User: What surface of the target does this minibinder cover? The target is a DUF465 domain-containing protein from Microvirga.

Target: MSTHVDYQPVQSASGPRRIYSPDLLPHMQSLLAEIADLDCALEKDLQATKNSSYSEAHKSELIQELKRRHRERHTPIAMELAALEKKVAQELQL

Starting binder: MNVEKLYRFVAEPMSPEAGLRFAARQLFLQMPGPENLEEIHRLLLELGRRLAEAKGEEVTDEDVDRAFESARREFQ

The two are predicted to dock like this:
């Protein structure tokens, strides 16, 4: 399958070179915000579980399920973000 | 290493929280391995201070630690 560019170079005043599209950083921020929201929701649910009157065994089961659901939602967002991050890494070289 | 490239990349287009998460993920991506954990954390603390100064917002060590731990869980 051809991976035709989802990312196109934007010409600069110093001449053509590969750079980010104008939508790349807003898209990355949106994905990062989604991840932050998922993390916040997990932390809130974990705290509620830890403060509950359930047995310790039941708390452990609930915590594992909360983390599993977080992973399910997080993974596709993280994969999309990772693809964009690799494009940025070519330009940002630390 | 210093945070100048990361700062210039994120300071204008991103909120401090998003910028810290972006930077953490870039650092783990480009500096893999457990021997770099302390340096990555130090760089993120420095970035957080610069972002707080530049934007007139308080960025706490807790904000930095959240971004660091989120990236660490994914890249470990």

Model: It covers a largely helical face, with hydrophobic target residues such as Leu25, Leu32 and Val88 alongside acidic Asp39 and Glu85. All structures and binding effects here are computed, not measured. Each design edits the parent sequence, meaning the best binder so far.

User: What does R25H/F75W do?

Model: It is predicted to weaken binding greatly, and the complex cannot be modelled reliably. In the parent, binder Arg25 on helix 2 forms a salt bridge with target Glu85, which Phe75 on helix 4 only grazes. Shorter, mostly neutral histidine probably cannot replace that bridge, though tryptophan's bulk may also matter.

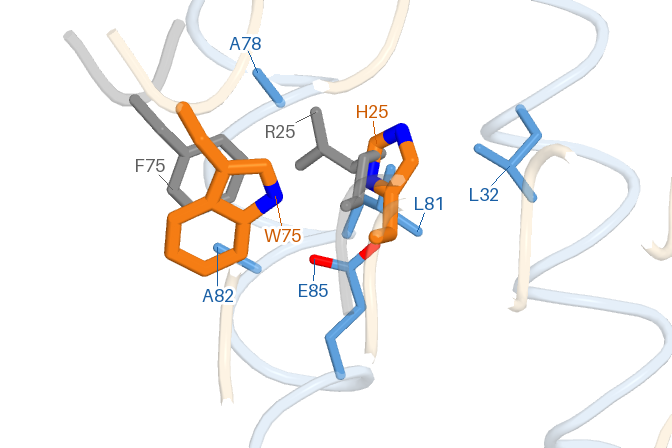
R25H/F75W near target Leu81 and Glu85, with old side chains gray, new ones orange and target residues blue. Each close-up shows one of several predicted models, with close polar atoms joined by dashes; only those that persist from model to model count as bonds in the text.

User: And R21M/L45K?

Model: Predicted binding is stronger, so this becomes the parent sequence. On binder helix 2, Arg21 bridges to target Asp39, whereas Met21 lies against target Leu32, Ile35 and Ala36, a patch suited to a nonpolar side chain. Position 45 on helix 3 makes no lasting contact either way, so methionine is the likelier cause.

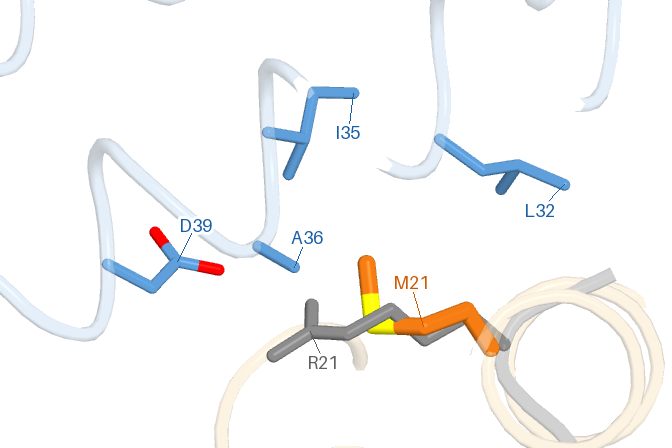
R21M beside target Leu32, Ile35, Ala36 and Asp39.

User: How does A18G/Q26F fare?

Model: It ranks far lower. On binder helix 2, Gly18 gives up alanine's packing against target Gln29 and Leu32, and may loosen the helix. Phe26 reaches target Ala89, Leu92 and Leu94, where glutamine makes little contact, but the pair is dropped.

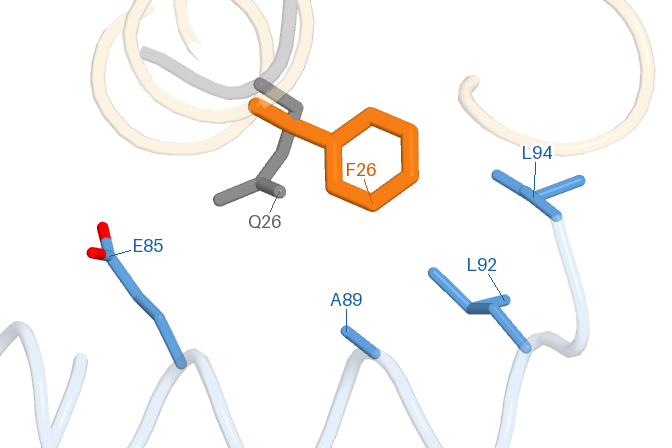
Q26F near target Glu85, Ala89, Leu92 and Leu94.

User: What about F9L/R25E?

Model: This is expected to reduce affinity sharply, with no dependable pose. On binder helix 1, leucine shrinks Phe9, which rests against target Leu25, Val88 and Leu92. Glu25 replaces the partner of target Glu85 with a like charge. Either could be responsible.

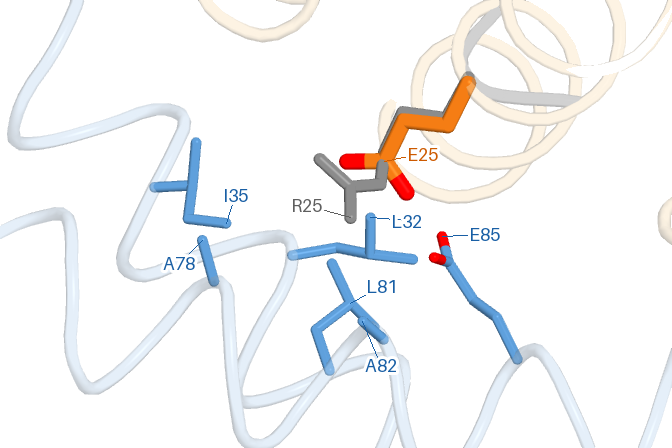
R25E laid onto the earlier pose, near target Leu81 and Glu85.

User: What happens with E69R?

Model: It is predicted to strengthen binding and is carried forward. Glu69 on binder helix 4 has no stable partner, while Arg69 forms a salt bridge with target Glu43. Positive charge appears to suit this acidic region.

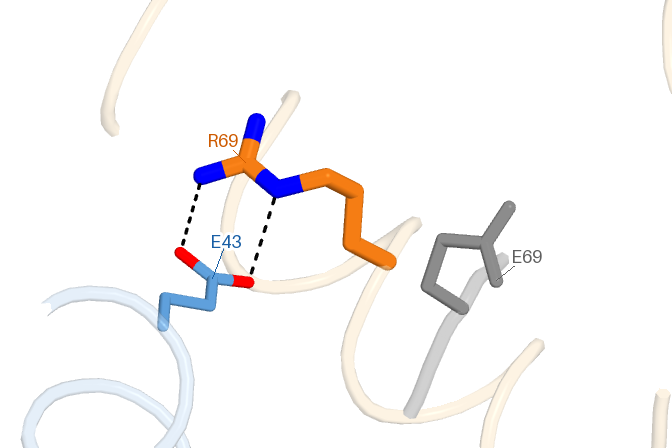
E69R beside target Glu43.

User: And R8I/F22R?

Model: Predicted binding is much weaker, and the binder docks differently. Its Phe22 on helix 2 contacts target Met28, Glu85 and Leu94; Arg22 holds none of them. Ile8 on helix 1 meets target Tyr20, Leu25, Met28, Gln29 and Leu32, unlike the unengaged arginine, but only in the altered pose. Losing the aromatic anchor plausibly drives the shift.

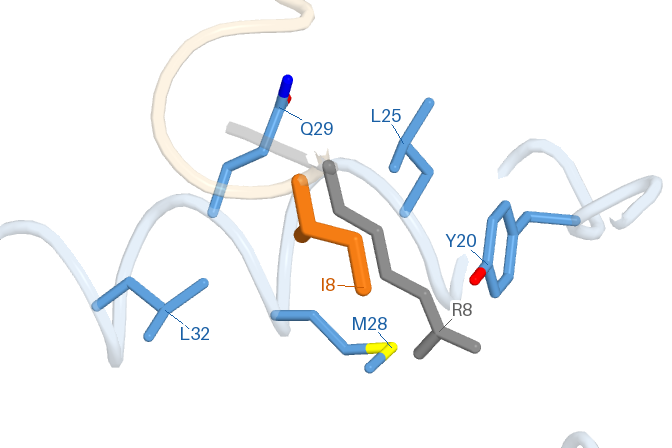
R8I near target Tyr20, Leu25, Met28 and Leu32, with the old binder laid onto the new pose.

User: What does R69T do?

Model: It is expected to be a weaker binder. Short, neutral threonine loses the salt bridge to target Glu43, which supports keeping binder Arg69.

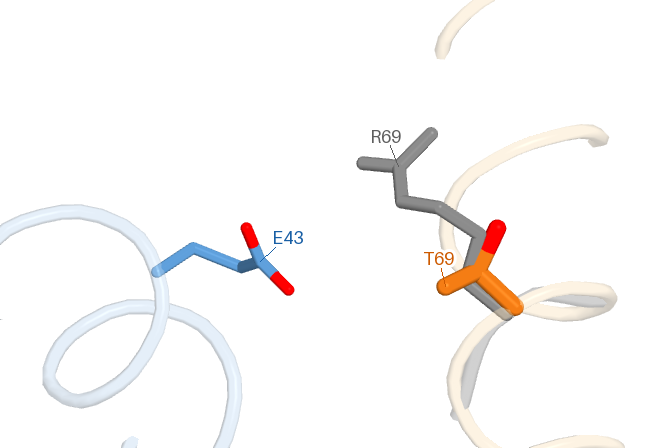
R69T near target Glu43.

User: How about K5A/Q26E?

Model: Predicted binding is essentially unchanged, so the parent stays. On binder helix 1, Ala5 loses lysine's hydrogen bonds to the backbone of target Leu92 and Gln93. Binder Glu26 trades a hydrogen bond with target Glu85 for contact with Leu94. Those bonds seem dispensable, though a new one from binder Glu74 to target His74 may compensate.

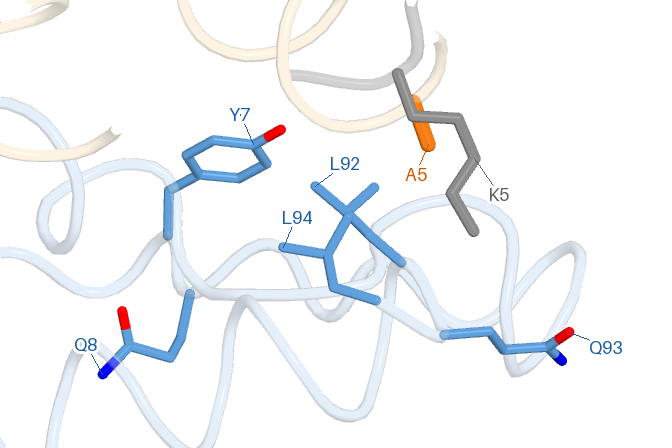
K5A near target Leu92, Gln93 and Leu94.

User: And Q26Y/E74R?

Model: It ranks much lower, and its placement is uncertain. In the parent, binder Gln26 bonds to target Glu85, and Glu74 on helix 4 touches target His74. Tyrosine adds bulk and arginine reverses a charge, but their effects cannot be separated.

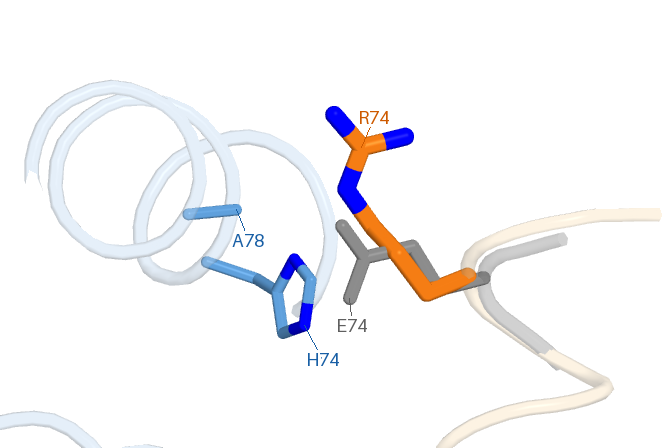
E74R near target His74 and Ala78.

User: What comes of P13N/L29Q?

Model: The pair is expected to enhance affinity and joins the parent sequence. At the end of binder helix 1, Asn13 keeps proline's contact with target Leu25 and adds a backbone hydrogen bond to target Gln29. On helix 2, binder Gln29 just brushes target Glu85, while leucine has no lasting contact. The new bond may help, but neither edit is tested alone.

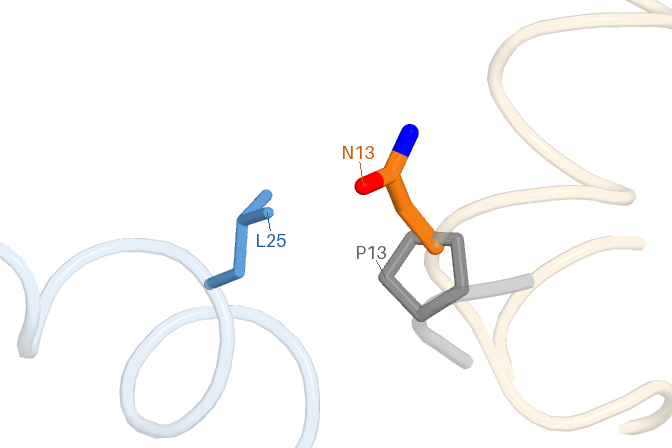
P13N beside target Leu25.

User: And A18R/M21F?

Model: It ranks about level and is not kept. Binder Arg18 extends alanine's contact with target Gln29 to Leu32 and Ala33. Binder Phe21 retains target Ile35 and Ala36 but loses Leu32, so the changes may offset each other.

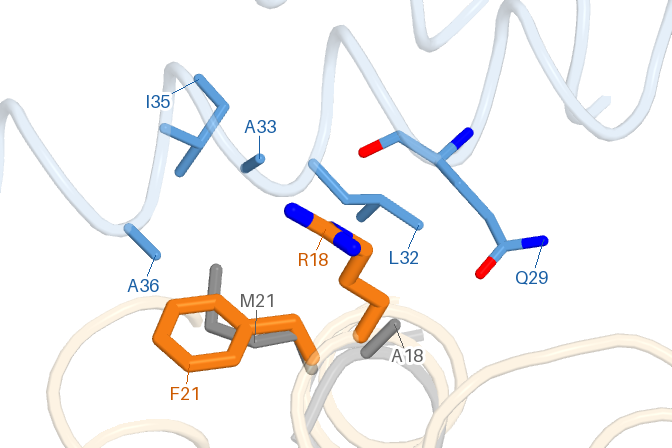
A18R/M21F near target Gln29, Leu32, Ala33, Ile35 and Ala36.

User: How does F9Y/M14E compare?

Model: Predicted binding is weaker. Binder Tyr9 keeps target Val88 and Leu92 but loses Leu25. In the binder's loop, Glu14 scarcely reaches target Gln29, against which methionine rests, and neighboring Ser15 loses its backbone bond to that residue. Added polarity at either position may be unwelcome.

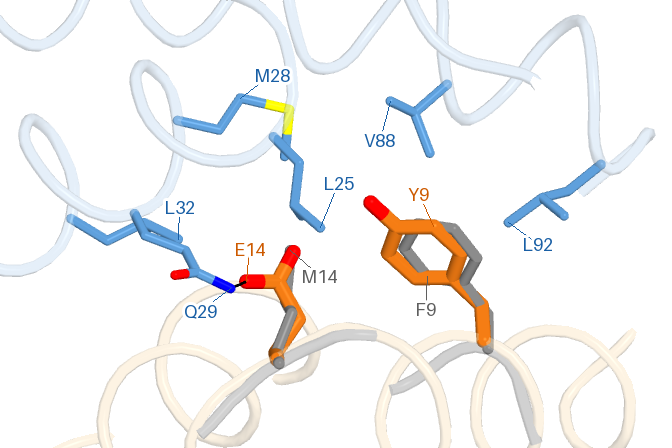
F9Y/M14E near target Leu25, Gln29, Val88 and Leu92.

User: What about M14L/S70N?

Model: Little change in affinity is expected, and the parent stands. Binder Leu14 keeps target Gln29 and adds Met28, although Asn13 loses its backbone bond. On binder helix 4, Asn70 touches target Asp39 without serine's hydrogen bond. Extra packing may balance the lost bonds.

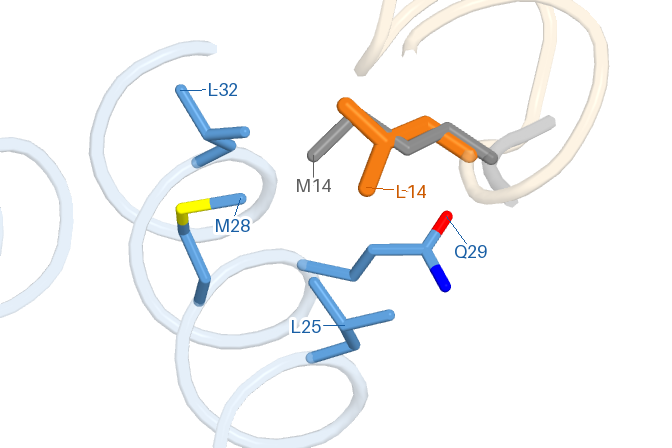
M14L near target Met28 and Gln29.

User: And M14P/R69E?

Model: This is expected to be a far weaker binder. Its Pro14 loses contact with target Gln29, and the backbone bonds from Asn13 and Ser15 disappear, perhaps because proline reshapes the loop. Binder Glu69 also forfeits the bridge to target Glu43. Both edits probably contribute.

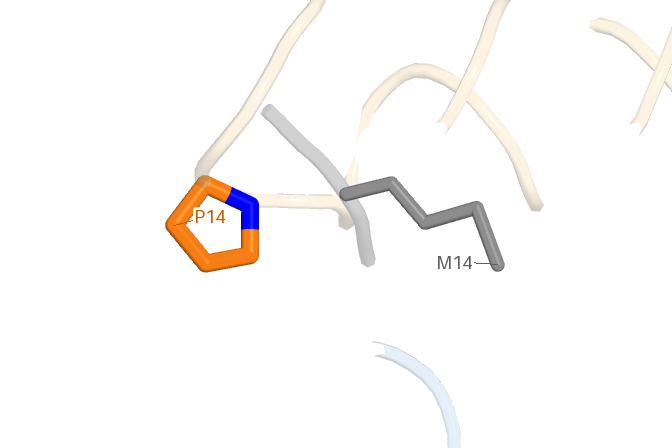
M14P, with the old binder laid onto the new pose and no target residue close enough to draw.

User: What does Q26F do alone?

Model: Predicted binding stays about the same, so it is not adopted. Binder Phe26 swaps the hydrogen bond to target Glu85 for packing against Leu94. This tolerance points toward glycine as the problem in A18G/Q26F, although the parent sequence differs.

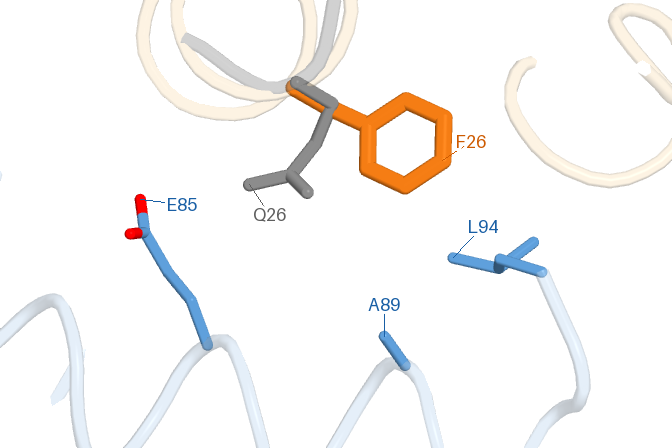
Q26F near target Glu85, Ala89 and Leu94.

User: And K5R/R25K?

Model: It is predicted to weaken binding. Binder Arg5 adds a backbone bond to target Gln93, and Lys25 keeps the Glu85 bridge while gaining target Leu32. Elsewhere, binder Asn13 and Gln26 lose hydrogen bonds and Met21 loses target Ile35. Contacts at the edited positions do not explain the decline.

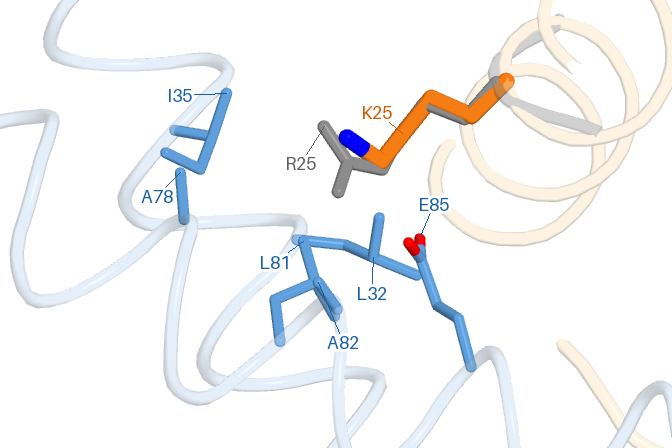
R25K near target Leu32, Leu81 and Glu85.

User: Which design is best overall?

Model: The one carrying P13N/R21M/L29Q/L45K/E69R. Its predicted binding is much stronger than the starting binder's, and its interface is modelled with confidence.

Final binder: MNVEKLYRFVAENMSPEAGLMFAARQLFQQMPGPENLEEIHRLLKELGRRLAEAKGEEVTDEDVDRAFRSARREFQ

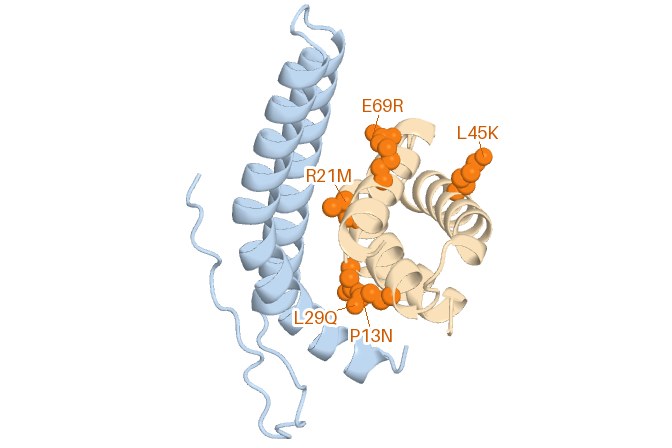
The final complex, with the target pale blue, the binder pale orange and side chains differing from the start as orange spheres.

User: What does this target want from a binder?

Model: The predictions favor a hydrophobic center with positive charges facing the target's acids. Binder Phe9 covers target Leu25, Val88 and Leu92, Phe22 meets target Met28, and nonpolar Met21 covers target Leu32, Ile35 and Ala36. Binder Arg25 pairs with target Glu85, Arg69 with Glu43, and Arg73 with Asp39 and Glu43. Around target Gln29, they favor backbone hydrogen bonds from binder Asn13 and Ser15, with methionine or leucine between them. Binder position 26 accepts glutamine or phenylalanine.

The clearest thing to avoid is losing binder Arg69. On the less certain evidence of paired edits, the predictions also disfavor replacing binder Phe9, Phe22 or Arg25, glycine at 18, proline or glutamate at 14, and combining tyrosine at 26 with arginine at 74.